The target was a DUF2188 domain-containing protein from Actinomycetes.

Target sequence: MSQPPVETYYENGKWKDKVEGKERAFKTFETKAEAQAAGRERAKELETEHIIKNMDGKISEKKSYGNDPRPPKGSRG

Starting nanobody binder, numbered sequentially along the chain: QVQLQESGGGLVQAGGSLRLSCAASGNIDSFDTVGWYRQAPGKEREFVAGIILRSLKFYADSVKGRFTISRDNAKNTVYLQMNSLKPEDTAVYYCAVQKDGDYRDASSYDYWGQGTQVTVSS

Structure prediction before any mutation:
Amino acid sequence: MSQPPVETYYENGKWKDKVEGKERAFKTFETKAEAQAAGRERAKELETEHIIKNMDGKISEKKSYGNDPRPPKGSRG
Amino acid sequence: QVQLQESGGGLVQAGGSLRLSCAASGNIDSFDTVGWYRQAPGKEREFVAGIILRSLKFYADSVKGRFTISRDNAKNTVYLQMNSLKPEDTAVYYCAVQKDGDYRDASSYDYWGQGTQVTVSS
Repeated sequence: MSQPPVETYYENGKWKDKVEGKERAFKTFETKAEAQAAGRERAKELETEHIIKNMDGKISEKKSYGNDPRPPKGSRG
Repeated sequence: QVQLQESGGGLVQAGGSLRLSCAASGNIDSFDTVGWYRQAPGKEREFVAGIILRSLKFYADSVKGRFTISRDNAKNTVYLQMNSLKPEDTAVYYCAVQKDGDYRDASSYDYWGQGTQVTVSS
């Protein structure tokens, strides 16, 4: 139903972005900050989650761009 | 099929400015990355600046703060504004487009322009 997430990860000395389920990264960068920015833009485009992993492969952050992350009006601010 | 044509090169004094243009014969919006590379005599072609996903801008350290990449989707054109030029900026400048891949890997670019000469004199 939803689009697969975009993943920002570290591999072979480089920071990369791929759409989960795809074999190849769509962009490769020298720094995490660059890769994270590109992954964010693609996740916004696809209206999906952006999953950011540490160098060891563990998830450090998840962000959603396809669902409204804010609670309904009148809920805890 | 995309054909790319650079323009705006020339001879300029150190400290001067030039604006390079990269005009495409096809729609460059279908490519995620537009990059500028340069090659000085006797040197390898090196990355200068790129714009990725129409918004993210990247620069080589040697040009950061002096060069600005921009894109005019309506004109199918990408620009490289080069300020505070130095003799070490002398090179043939190429634009290129890439669907996927590492923006620093010239071999992964799909189409290249023919290049425009930039010469910066002392």

All structures and binding effects described here were computed, and would need experiments to confirm them.

The complex formed with the binder bearing D to S at position 32 was likely looser than with the starting sequence. In CDR1, D32 had formed a salt bridge with target R42, which a neutral serine cannot do. The lost charge may explain the result, but the mutant could not be placed reliably on the target, and the starting design remained the parent sequence.

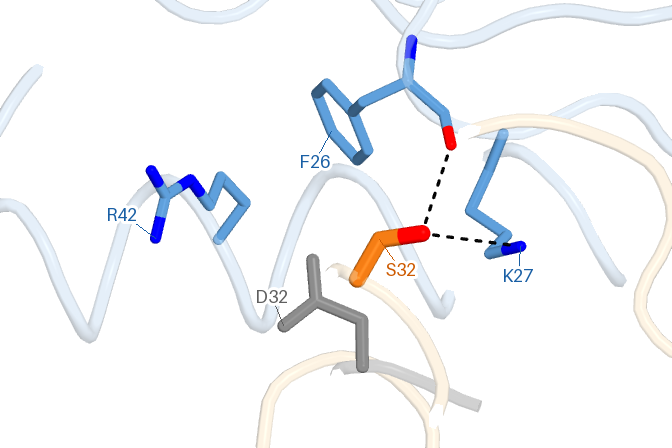
D to S at binder position 32, with the old side chain in gray, the new one in orange and target F26, K27 and R42 in blue. The close-ups each come from a single predicted structure, whose polar contacts are dashed; only those that persist from model to model count as bonds in the text.

For the mutant with L to I at position 56, the interface was predicted to bind worse. L56, in CDR2, had rested against A37, A38 and E41 on the target's helix. Isoleucine branches closer to the backbone and may have fitted the shallow alanine surface less well, although no dependable bound structure was available to show this.

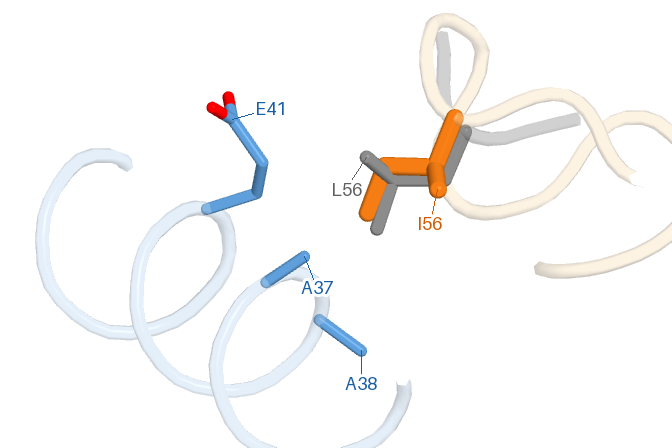
L to I at binder position 56, with target A37, A38 and E41.

When D to N at position 102 was applied, predicted binding strengthened greatly. This CDR3 residue still lay against target T28 and now hydrogen-bonded to target E30, plausibly because an amide can donate to a carboxylate that aspartate would repel. Elsewhere, binder G101 gained a backbone hydrogen bond with target T28, binder D32 a salt bridge with target K27, and binder Y103 packing against target E34. Binder T33 lost its hydrogen bond to target K27, binder F58 its contact with target F29, and binder R104 its salt bridge with target E30. This mutant became the parent sequence.

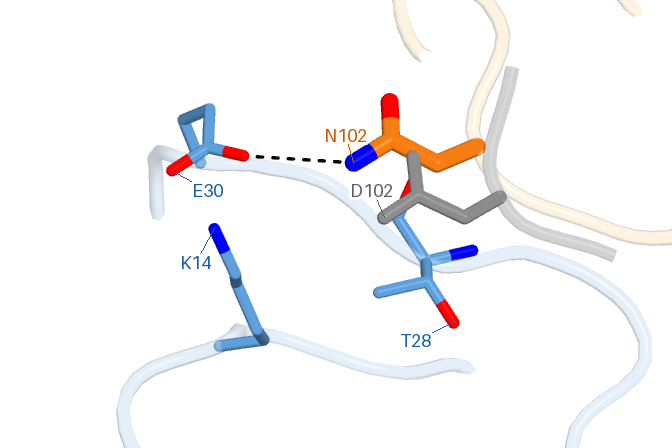
D to N at binder position 102, with target K14, T28 and E30.

For this binder, G to L at position 101 severely hindered predicted binding. G101, in CDR3, had made backbone-to-backbone hydrogen bonds with F26 and T28 of the target's strand. Such a close approach may leave no room for a side chain, though the mutant's placement was too uncertain to confirm a clash.

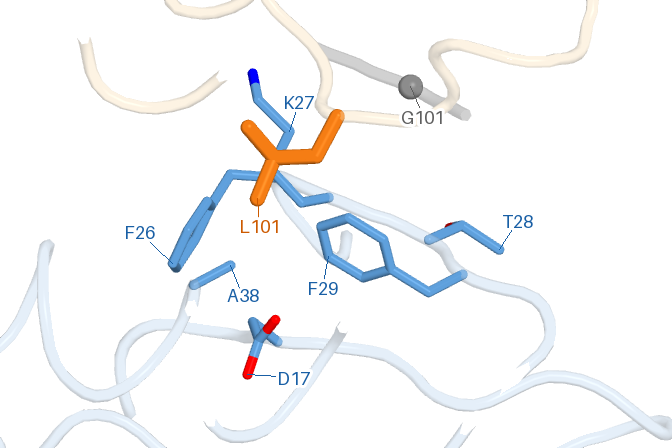
G to L at binder position 101, laid onto the parent's pose, with target D17, F26, K27, T28, F29 and A38.

Taken on its own, G to R at position 101 appeared to strongly disfavor binding in the model. No trustworthy arrangement replaced the glycine's pairing with target F26 and T28. Since a flexible, charged residue fared as poorly as a hydrophobic one, the position probably depended on glycine's small size or backbone freedom.

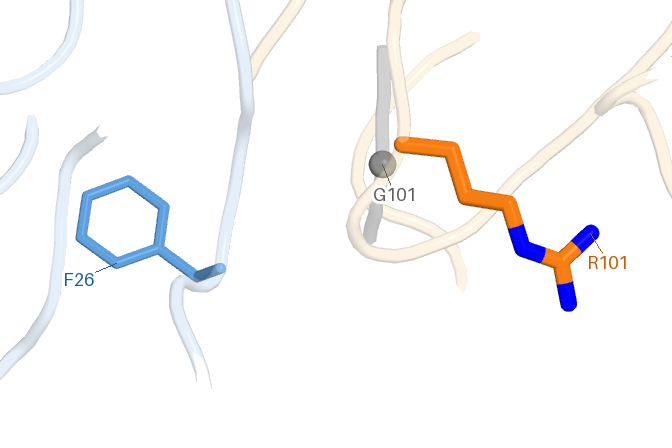
G to R at binder position 101, with target F26.

The mutant with N to F at position 102 was expected to bind far more weakly than the parent sequence. Phenylalanine could not supply the asparagine's hydrogen bond to target E30, and its ring may have been too bulky beside target T28. How this mutant sat on the target remained unresolved.

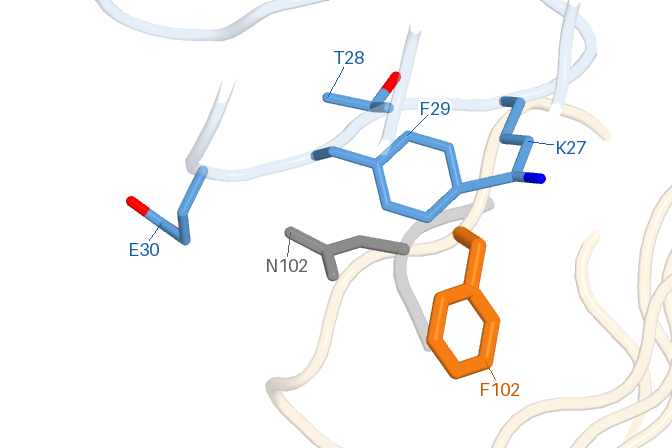
N to F at binder position 102, with target K27, T28, F29 and E30.

With I to L at position 52, the modelled complex was looser than with the parent sequence. In CDR2, I52 had contacted target K27 and F29, whereas leucine retained only F29. Binder L53 also lost contact with target K27, although binder T33 regained its hydrogen bond there. Moving the side-chain branch outward seemed to disturb the packing around that lysine.

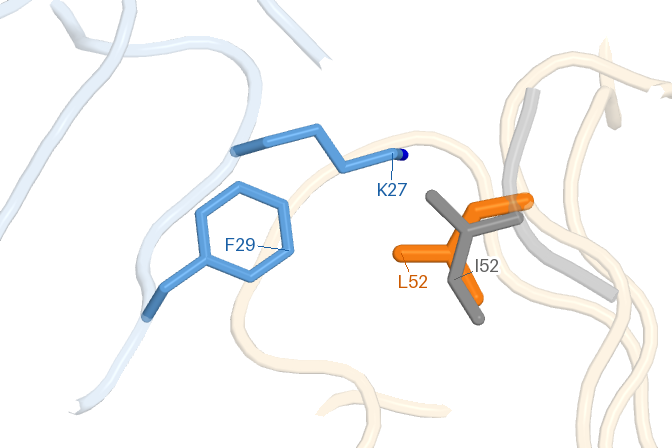
I to L at binder position 52, with target K27 and F29.

For the mutant with D to Y at position 100, the interface was predicted to bind about as well as before. The CDR3 aspartate had lain against target F26, and tyrosine kept that contact while also reaching target R24. The added surface brought no evident benefit, so the parent sequence kept D100.

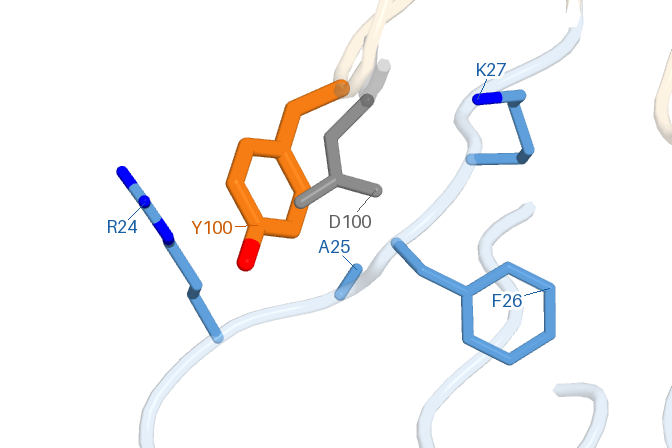
D to Y at binder position 100, with target R24, A25, F26 and K27.

When F to H at position 58 was applied, the hold on the target was expected to weaken. F58, in CDR2, had packed against target E34, and histidine preserved this contact and added a hydrogen bond to the same residue. The contacts therefore did not explain the decline, though the cost of taking a more polar ring out of water may have contributed.

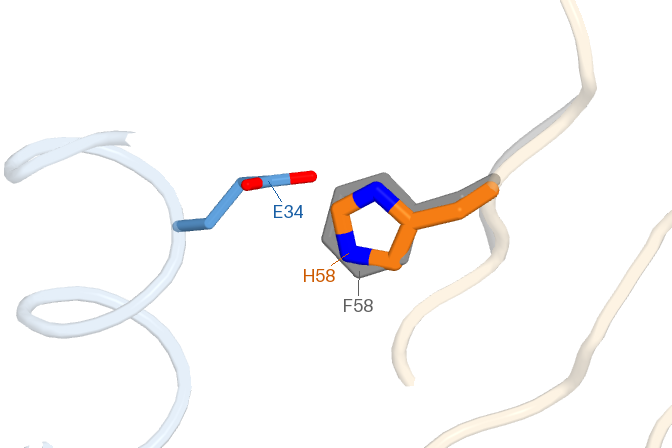
F to H at binder position 58, with target E34.

In this binder, L to V at position 56 greatly hindered computed binding. The mutant had no reliable bound arrangement to compare with leucine's contacts on target A37, A38 and E41. Valine shares isoleucine's early branching and is shorter, which suggested that both the shape and the reach of leucine mattered on the helix.

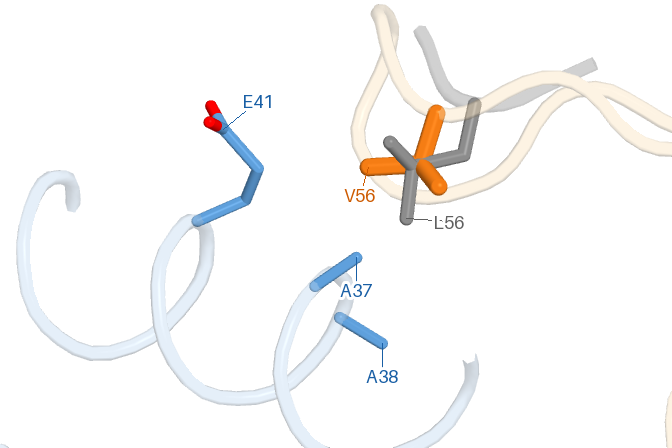
L to V at binder position 56, with target A37, A38 and E41.

By itself, Y to L at position 103 appeared to heavily disfavor predicted binding. The CDR3 tyrosine had packed against target F29 and E34 and hydrogen-bonded to E34, while leucine only grazed target T28 and F29. Binder N102 lost its hydrogen bond to target E30, binder L53 traded target K27 and A38 for E41, and binder T33 picked up target K27. Tyrosine's ring and hydroxyl probably helped span the strand and helix while steadying the neighboring asparagine.

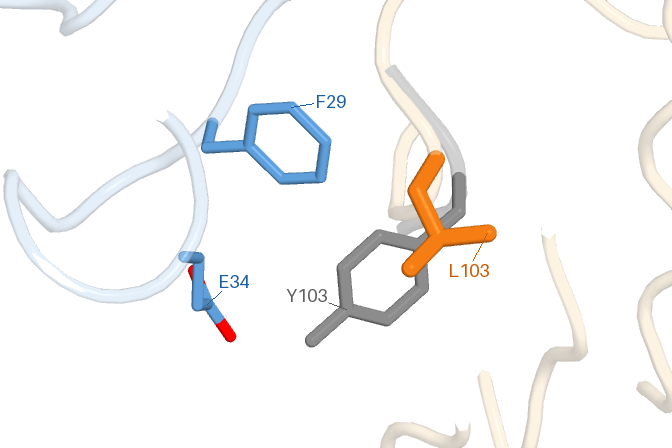
Y to L at binder position 103, with target F29 and E34.

The mutant with I to V at position 52 was expected to bind more tightly than the parent sequence. Valine touched target K27 and F29 just as isoleucine had, so the contacts did not account for the gain. Given the leucine result, one reading was that this site preferred a branch near the backbone, with less bulk beyond it. The mutant, carrying both V52 and N102, became the parent sequence.

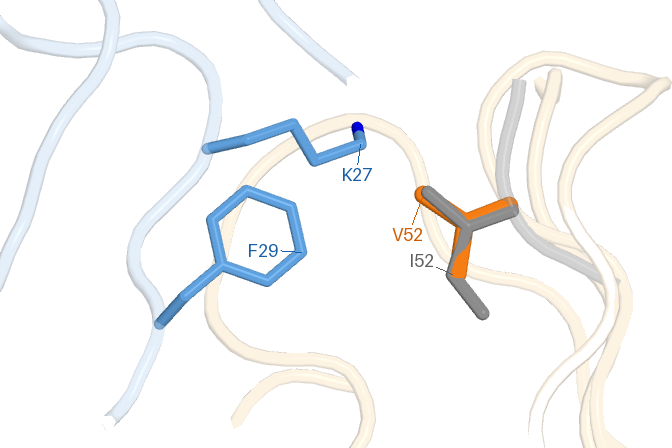
I to V at binder position 52, with target K27 and F29.

The complex with the binder bearing D to T at position 32 was predicted to be much looser than with the new parent sequence. Salt bridges to target K27 and R42 gave way to a hydrogen bond to K27. Binder V52 lost target F29, and binder L53 and K99 lost target K27. New contacts from binder T33 to target K27 and from binder L53 to target E41 and R42 did not compensate. Together with the serine mutant, this pointed to a need for negative charge here.

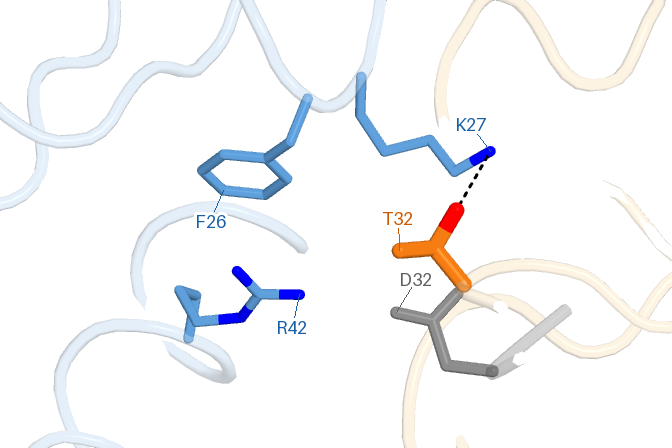
D to T at binder position 32, with target F26, K27 and R42.

For the mutant with N to D at position 102, which restored the starting residue, the modelled interface bound far worse. Aspartate stayed against target T28 but put a negative charge near target E30 in place of the hydrogen bond, making repulsion a likely cause. Binder D32 lost its salt bridge to target K27, and binder V52 and L53 lost packing on the strand. Gains elsewhere, including a salt bridge from binder R104 to target E34, were not enough.

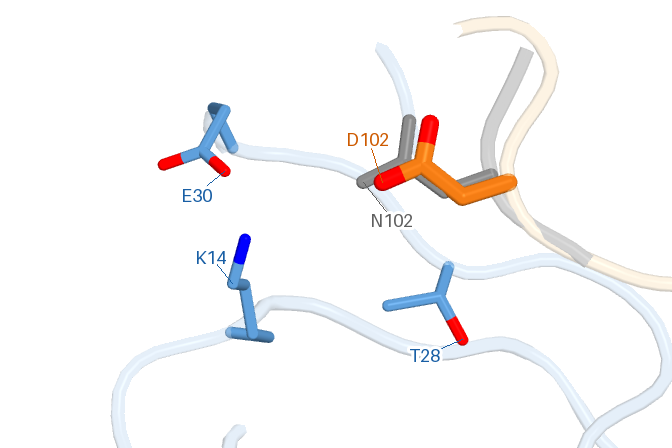
N to D at binder position 102, with target K14, T28 and E30.

When N to H at position 102 was applied, predicted binding weakened sharply. Histidine kept the contact with target T28 but not the hydrogen bond to target E30. Binder Y103 also stopped packing against target E34, while binder F58 regained target F29. As with phenylalanine, avoiding negative charge seemed insufficient without asparagine's compact hydrogen-bonding geometry.

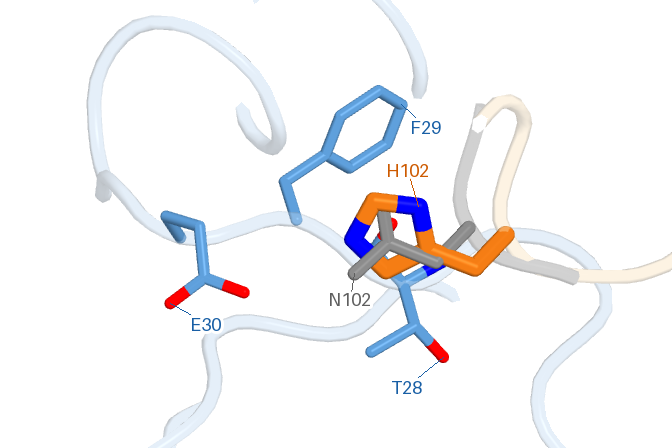
N to H at binder position 102, with target T28, F29 and E30.

For this binder, S to Y at position 55 hindered predicted binding. The CDR2 serine had hydrogen-bonded to E41 on the target's helix, whereas tyrosine only brushed that residue. Its hydroxyl probably sat too far from the backbone to take over the bond, and the mutation was not kept.

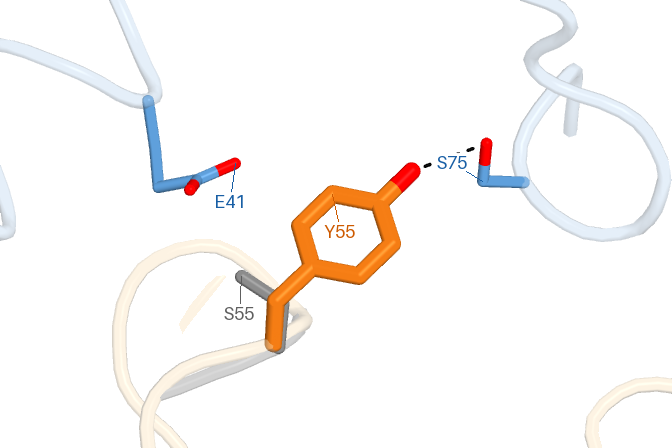
S to Y at binder position 55, with the parent laid onto the new pose and target E41 and S75 shown.

The best design overall combined I to V at position 52 with D to N at position 102. It was predicted to bind far better than the starting nanobody, and its interface was modelled with confidence.

Final sequence: QVQLQESGGGLVQAGGSLRLSCAASGNIDSFDTVGWYRQAPGKEREFVAGIVLRSLKFYADSVKGRFTISRDNAKNTVYLQMNSLKPEDTAVYYCAVQKDGNYRDASSYDYWGQGTQVTVSS

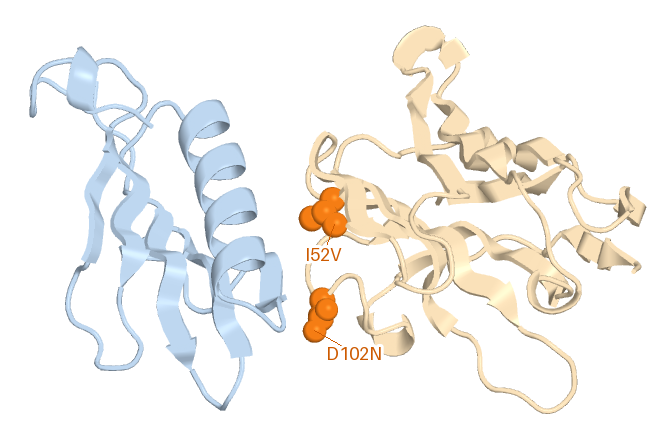
The whole final complex, with the target in pale blue, the binder in pale orange and the changed side chains, V52 and N102, as orange spheres.

The predictions favored a binder whose CDR3 paired closely with the target's strand from F26 to F29. That meant glycine at binder position 101 for backbone hydrogen bonding, asparagine at 102 to donate to target E30, and tyrosine at 103 to span target F29 and E34. Position 100 was more permissive, accepting aspartate or tyrosine. In CDR1, they favored aspartate at 32 opposite target K27 and R42. In CDR2, they favored a compact valine at 52 against target K27 and F29, and, along the helix, serine at 55 for target E41, leucine at 56 over target A37 and A38, and phenylalanine at 58 beside target E34.

On the binder, the predictions argued against large side chains at 101, an acid or a ring at 102, and removing the charge at 32. They also disfavored leucine at 52 or 103, tyrosine at 55, early branching at 56 and histidine at 58. Overall, this target appeared to reward compatible charges and closely fitting shapes more than added bulk.